A tyrosine on a helix of TusB, a sulfurtransferase complex subunit from Psychromonas, is the centerpiece of this target site. The binder, an 87-residue minibinder, surrounds its ring with side chains from its third and fourth helices. All structures and outcomes here come from computation, and none has been measured.

Target sequence: MILHTVNRSPFSSYALSDCIKQLGDTDIVLLLSDAVIASAANSELHDKLLQLHENKRLFVLAADVDARAIEVKLGKVIDYSEFVALTVQCKSQLNWT

Starting binder sequence: QRLRNALRRLRGSPVLHEQLKRMIKAADRIGREARSREERMRMLMQFAKDFDKALPRLKREHPGAMARYYDVLREAAHYIILRLNFQ

Predicted starting complex, target first:
């Protein structure tokens, strides 16, 4: 299980689409910084993000959501304590910027 | 390097500069003093809980500084959490 962190908006970067193409079957995705916009917007990645959301594999950092005043539709909103809990569950991490 | 850049960017707010210095000191203590992975995880969890509590207080007490520099603090916290857990 790998933790994939994505920091860039899908509207200005290929980071999220590249991450999705390389996900392993048990990997999880955490959206940070500008990438949290993908949790609210209908993007070309919607079907894959919905699949990750329904399988409880998509997460969004609350602090970044609050800073941007977005309504989360996809992904579980987590705080920093839950962020640490996720990192503990994973054997390694990949950052997509 | 990344944390030094963050400190430099926060020079304009003594309060947030001090907040980041406390976070860096806590991160250094975790890296030096944890004797096992389990202890490191418990200490890192406490760091995260402390930061979760500090954010709403800083936003309430220093809204202008937080509006300007909040992303610097968040990015520093992201870096600290990932570095201490995986490396």
């Amino acid at each position: 299980m790998i933790l994939h962190t994505v920091n860039r908006s899908p509207f200005s970067s290929y980071a999220l689409s590249d991450c999705i193409k390389q996900l392993g079957d048990t990997d999880i995705v955490l959206l940070l910084s500008d990438a949290v916009i993908a949790s609210a917007a209908n993007s070309e990645l919607h079907d894959k993000l919905l699949q990750l959301h329904e399988n409880k594999r998509l997460f969004v950092l609350a602090a970044d959501v609050d800073a941007r005043a977005i309504e989360v539709k996809l992904g579980k909103v987590i705080d920093y304590s839950e962020f640490v809990a996720l990192t503990v569950q994973c054997k390694s991490q990949l950052n997509w910027t | 390097q990344r944390l030094r850049n963050a400190l430099r960017r926060l020079r304009g707010s003594p309060v947030l500069h001090e907040q980041l210095k406390r976070m860096i000191k806590a991160a250094d203590r975790i890296g030096r003093e944890a004797r096992s992975r389990e202890e490191r995880m418990r200490m890192l969890m406490q760091f995260a809980k402390d930061f979760d509590k500090a954010l709403p207080r800083l936003k309430r007490e220093h809204p202008g500084a937080m509006a300007r520099y909040y992303d610097v603090l968040r990015e520093a916290a992201h870096y600290i959490i990932l570095r201490l857990n995986f490396q």

Each variant is an edit to the running best binder, initially the starting design, and is compared with it.

Binder Met41, on helix 3, rests against the target's Val88. Is there any binding penalty from M41I?

Prediction: None, and no bonus either. Isoleucine also reaches Val88, which suggests that either hydrophobic side chain can cover this spot.

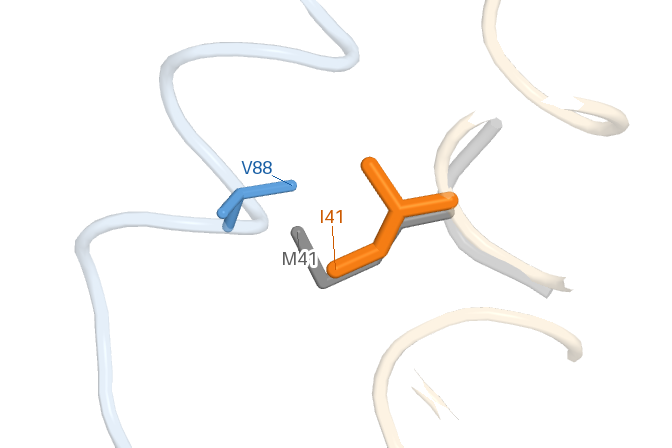
M41I beside target Val88, with the old side chain in gray, the new one in orange and the target in blue. Only one of the repeated predictions is pictured each time, with dashes for its possible hydrogen bonds; only those that persist from model to model count as bonds in the text.

Binder Asp52 lies against the target's Asp79 and Tyr80, and hydrogen bonds to Ser81 and to the backbone of Tyr80 and Ser81. Does D52F make this a weaker binder?

Prediction: Yes, far weaker. The variant cannot be placed reliably on the target, so its contacts are unknown. Phenylalanine cannot make the carboxylate's hydrogen bonds, which probably matter much more than any repulsion from Asp79.

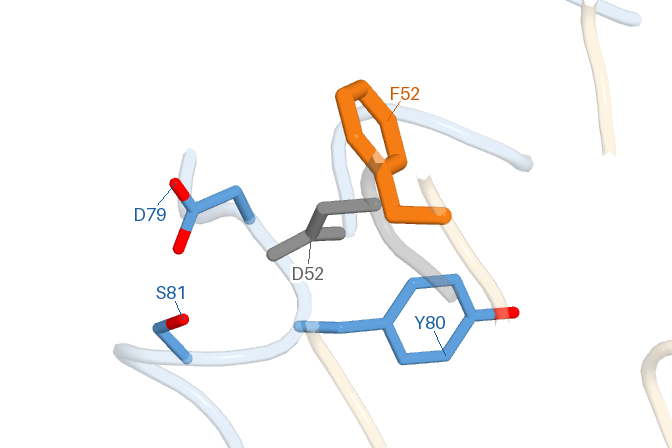
D52F with target Asp79, Tyr80 and Ser81.

Binder Ile81, on helix 4, nestles among the target's Tyr80, Phe83 and Val84. Would swapping the running best for the I81V variant improve binding?

Prediction: No, it is a setback. Valine no longer reaches Val84, and binder Ala48 and His78 lose touch with Val84 and Tyr80 respectively. The shorter side chain likely underfills this hydrophobic patch, and new contacts elsewhere with target Thr87 do not compensate.

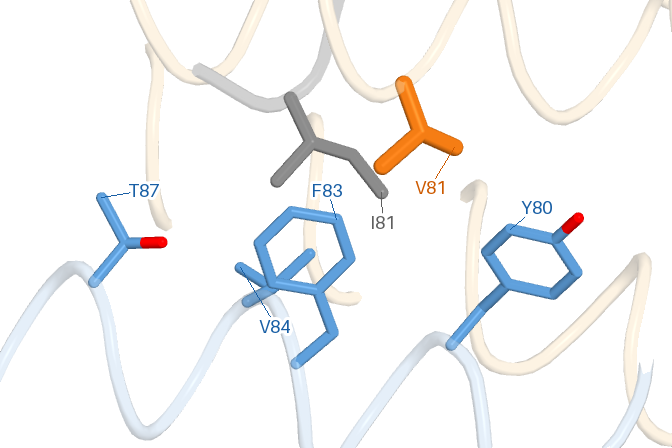
I81V with target Tyr80, Phe83, Val84 and Thr87.

Binder Gln19, on helix 2, has no lasting contact with the target. What effect does Q19A have on affinity?

Prediction: No discernible effect. Alanine also stays clear of the target, so the interface presumably has nothing to gain or lose.

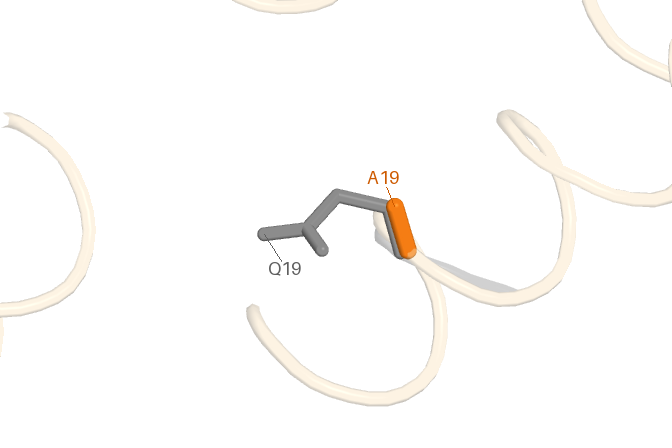
Q19A, with no target residue near enough to draw.

Binder Ala77, on helix 4, sets its methyl group against the target's Tyr80. If we swap in A77K, does the binder hold on any differently?

Prediction: Yes, it loses much of its hold. Lysine still touches Tyr80, but binder Phe51 parts from that ring and Ala48 from target Val84. A long, charged side chain probably crowds a space suited to a small one.

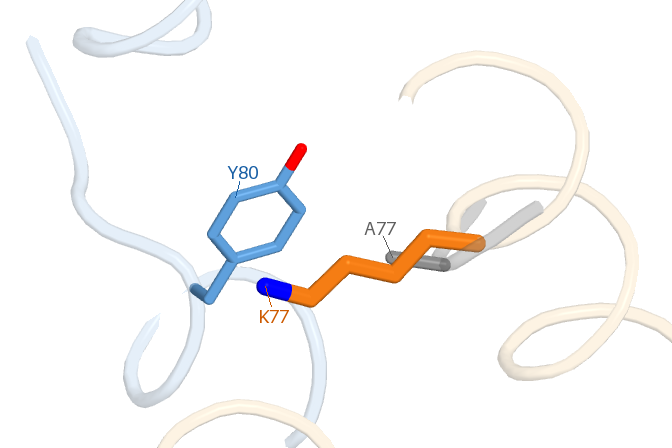
A77K with target Tyr80.

Binder Ala54 belongs to helix 3 but does not engage the target. Does the A54E variant show enhanced affinity over the running best?

Prediction: No, affinity is comparable. Glutamate finds no target partner either, and its charge is probably accommodated by solvent.

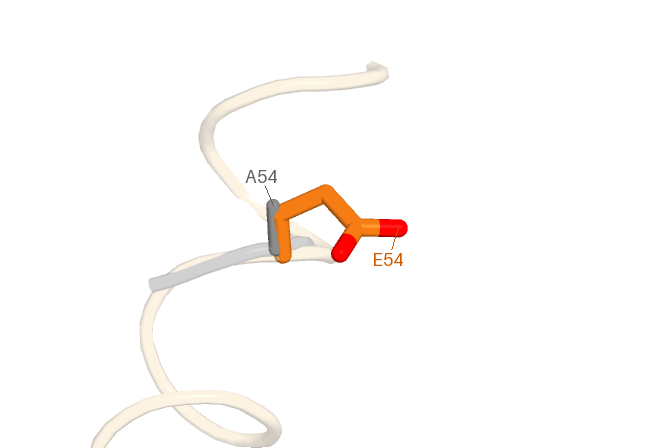
A54E, with no target residue close enough to show.

Binder Phe51, on helix 3, leans on the target's Tyr80. Does F51M carry a binding penalty?

Prediction: Yes, a penalty. Methionine keeps contact with Tyr80, while binder His78 loses its hydrogen bond to that residue. A flexible chain may brace the tyrosine less well than a flat, rigid ring.

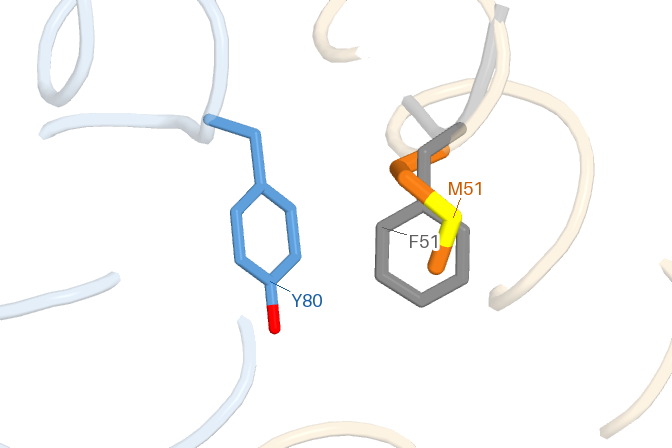
F51M with target Tyr80.

F51G removes the binder's Phe51 side chain from beside target Tyr80. Does it make the binder weaker?

Prediction: Yes, much weaker. Glycine makes no persistent contact with the target. It likely leaves a cavity next to the tyrosine, and its flexible backbone may also loosen helix 3.

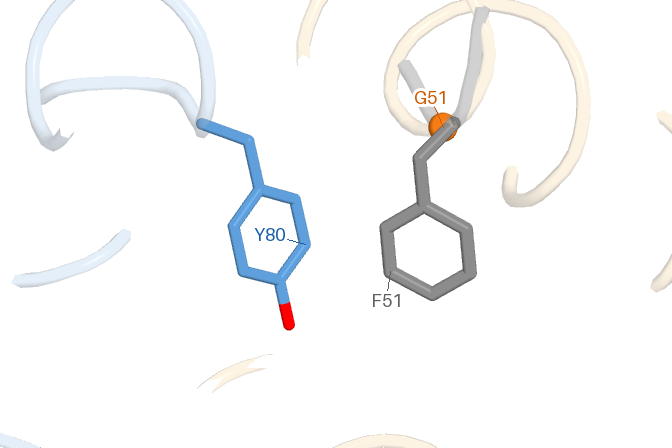
F51G with target Tyr80.

Binder Leu44, on helix 3, touches the target's Val84. Would replacing the running best with the L44R variant improve binding?

Prediction: Yes, an improvement, and L44R is carried forward. Arginine keeps the Val84 contact and adds a hydrogen bond to target Thr87. Its hydrocarbon stem and polar tip plausibly suit a spot where a valine neighbors a hydroxyl group. Elsewhere, binder His78 gains a hydrogen bond to target Asp64, while binder Tyr70 leaves target Ala67 and binder Phe86 leaves target Thr87 and Cys90.

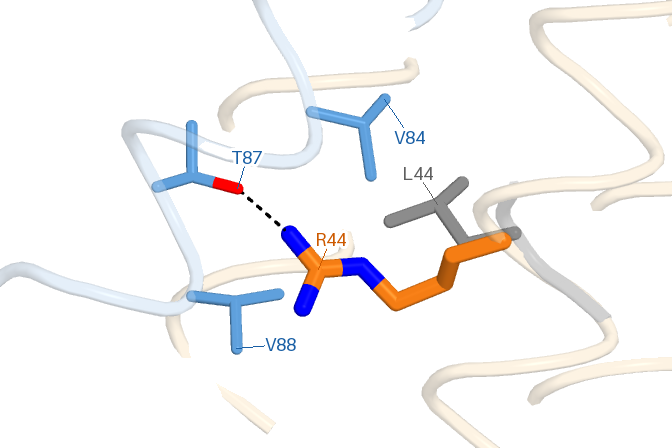
L44R with target Val84, Thr87 and Val88.

In the new running best, binder Phe51 still meets target Tyr80. How does F51L affect affinity?

Prediction: Affinity decreases. Leucine touches Tyr80 too, so the contacts alone do not explain the drop. Its branched shape may fit the ring less closely than phenylalanine does.

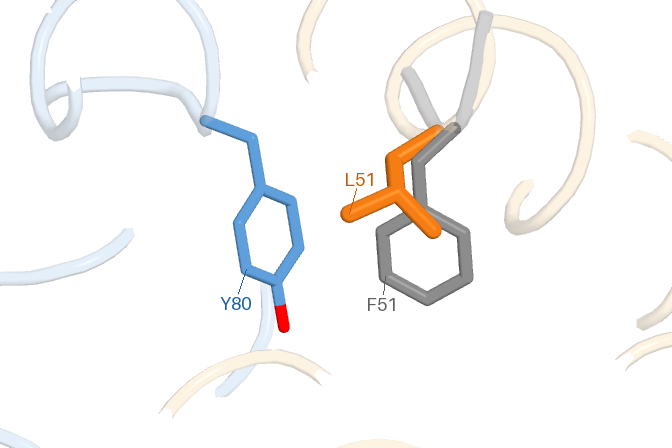
F51L with target Tyr80.

Binder Met45, on helix 3, lies across the target's Ser81 and Val84. With M45Q swapped in, does the binder's hold change?

Prediction: Not really; it is about the same. Glutamine keeps Val84 and gives up Ser81, suggesting that this position needs neither that contact nor a fully hydrophobic side chain. Met45 stays.

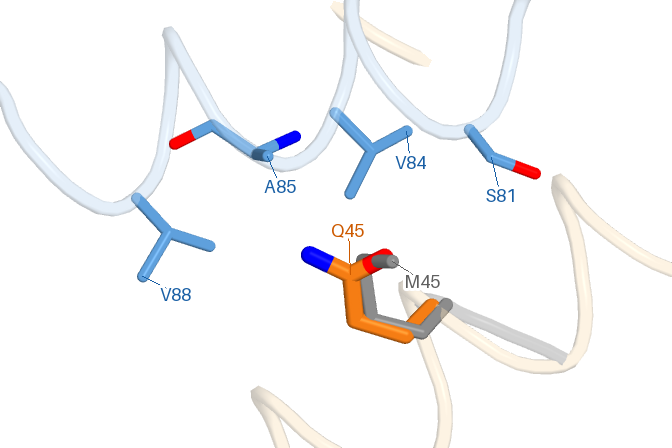
M45Q with target Ser81, Val84, Ala85 and Val88.

F51Y adds a hydroxyl to the binder ring that adjoins target Tyr80. Does this variant show enhanced affinity over the running best?

Prediction: No, greatly diminished. The new tyrosine still contacts Tyr80, but binder Ala77 no longer does. The hydroxyl may be hard to fit or bury, disturbing the packing around the target's ring.

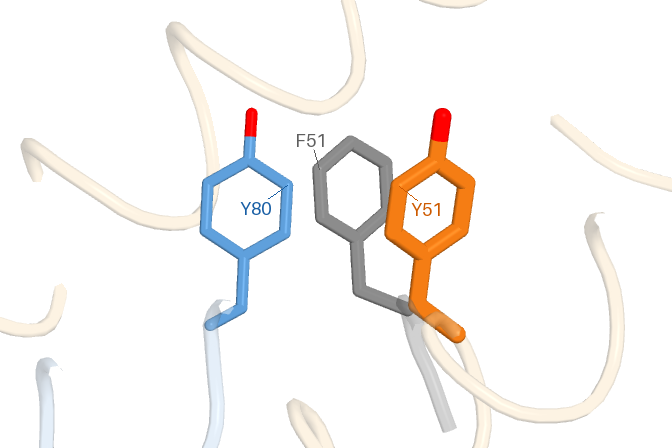
F51Y with target Tyr80.

Binder Asn85, near the end of helix 4, sits against the target's Thr87. Any binding penalty from N85H?

Prediction: None, but no bonus, so the edit is not kept. Histidine touches Thr87 and hydrogen bonds to its backbone, and binder Phe86 picks up target Leu3, Thr87 and Cys90. Why these additions bring no benefit is unclear.

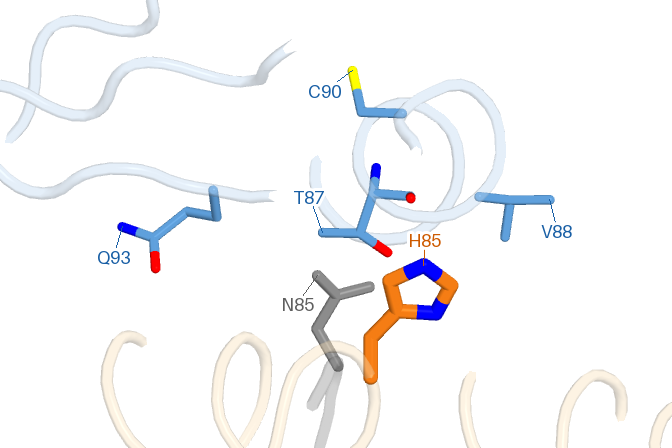
N85H with target Thr87, Val88, Cys90 and Gln93.

Binder Glu75, on helix 4, hydrogen bonds to the target's Ser33 and lies near the like charge of target Asp64. Does E75L weaken binding?

Prediction: Yes, binding is weaker. Leucine only grazes Ser33. It removes the charge conflict, but a greasy side chain is probably a poor match for this polar patch.

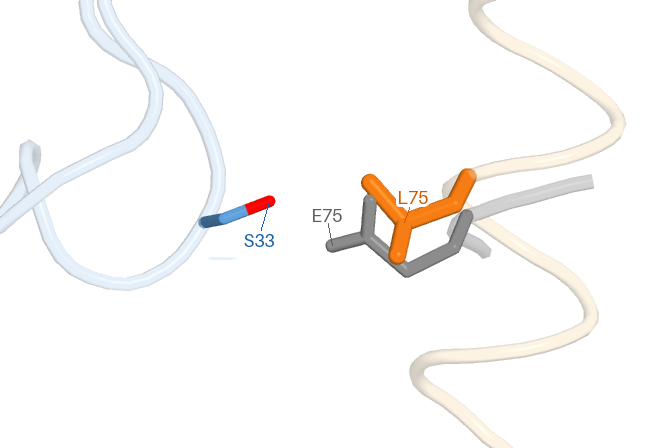
E75L with target Ser33.

N85A trims the binder's Asn85, which rests on target Thr87, to a methyl side chain. Would this variant improve on the running best?

Prediction: Yes, a large improvement, and N85A is carried forward alongside L44R. Alanine keeps the Thr87 contact, binder Phe86 gains target Leu3 and Thr87, and binder Tyr70 returns to target Ala67. Histidine brings similar Phe86 contacts without benefit, so those are unlikely to be the whole reason. Alanine's small size and strong preference for helices may let helix 4 settle better.

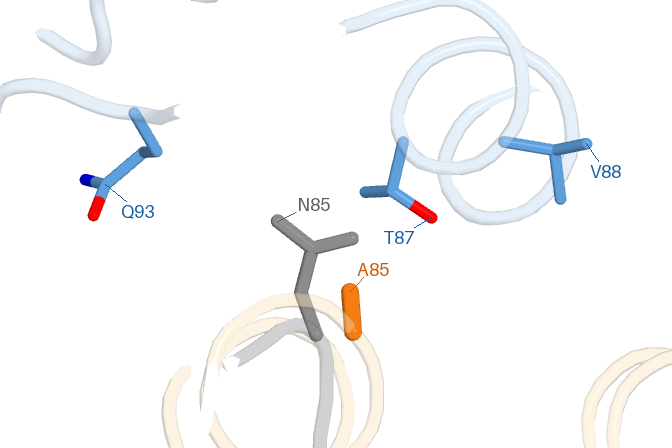
N85A with target Thr87, Val88 and Gln93.

With Ala85 now in the binder, its Phe51 remains against target Tyr80. What does F51Y do to affinity in this setting?

Prediction: Affinity decreases. Tyrosine keeps the Tyr80 contact and binder Ala77 again loses it, while binder Glu75 loses its hydrogen bond to target Ser33. The recurring change at Ala77 supports the idea that the hydroxyl upsets a close fit.

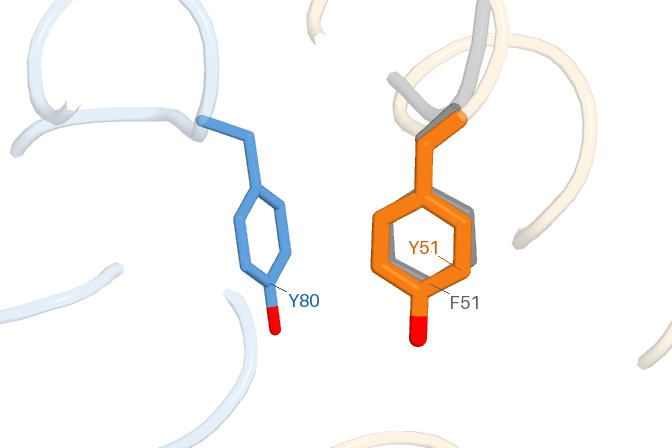
F51Y beside target Tyr80.

Binder His78, on helix 4, touches the target's Leu32, Leu61, Tyr80 and Phe83 and hydrogen bonds to Tyr80. If we swap in H78S, does the binder hold on any differently?

Prediction: Not really, and His78 stays. Serine retains only Phe83, but the backbone of binder Arg74 now hydrogen bonds to Tyr80, which may compensate. Binder Glu75 also loses its bond to target Ser33, hinting that this bond alone does not account for the E75L result.

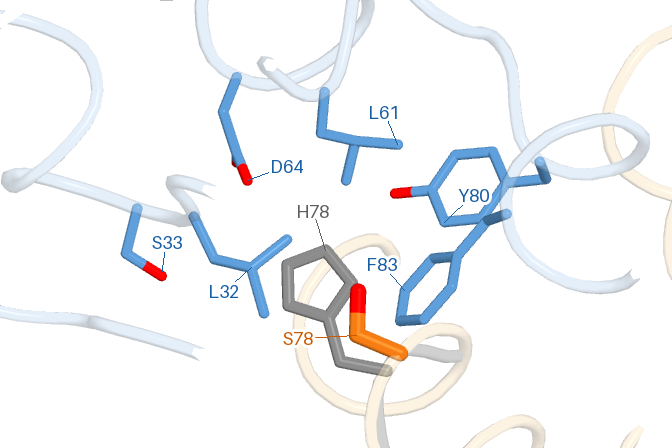
H78S with target Leu32, Ser33, Leu61, Asp64, Tyr80 and Phe83.

Which design ranks best overall? It is L44R+N85A, predicted to bind far better than the start, with a confidently modelled interface.

Final binder sequence: QRLRNALRRLRGSPVLHEQLKRMIKAADRIGREARSREERMRMRMQFAKDFDKALPRLKREHPGAMARYYDVLREAAHYIILRLAFQ

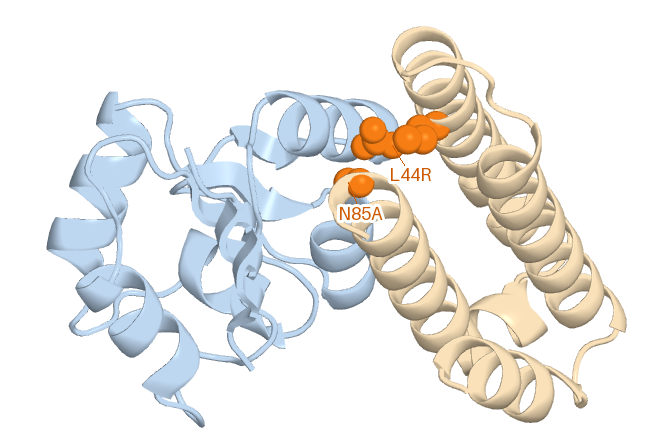
The whole final complex, with the target in pale blue, the binder in pale orange and the side chains changed by L44R+N85A as orange spheres.

What does this target want from a binder? The predictions favor a snug enclosure for target Tyr80, built from phenylalanine at binder position 51, a small alanine at 77 and an isoleucine at 81 that also reaches target Phe83 and Val84. Beside it, they favor binder Asp52 for hydrogen bonds to the target's backbone and Ser81. Around target Thr87 they prefer a long hydrogen bond donor, arginine, at binder position 44 and a compact alanine at 85, and near target Ser33 they prefer glutamate to leucine at binder position 75.

Binder positions 19 and 54, off the interface, and 41, 45 and 78, within it, tolerate the replacements tried. The predictions argue against a bulky hydrophobe at 52, a long charged side chain at 77, a shorter one at 81, and replacing, removing or hydroxylating the ring at 51.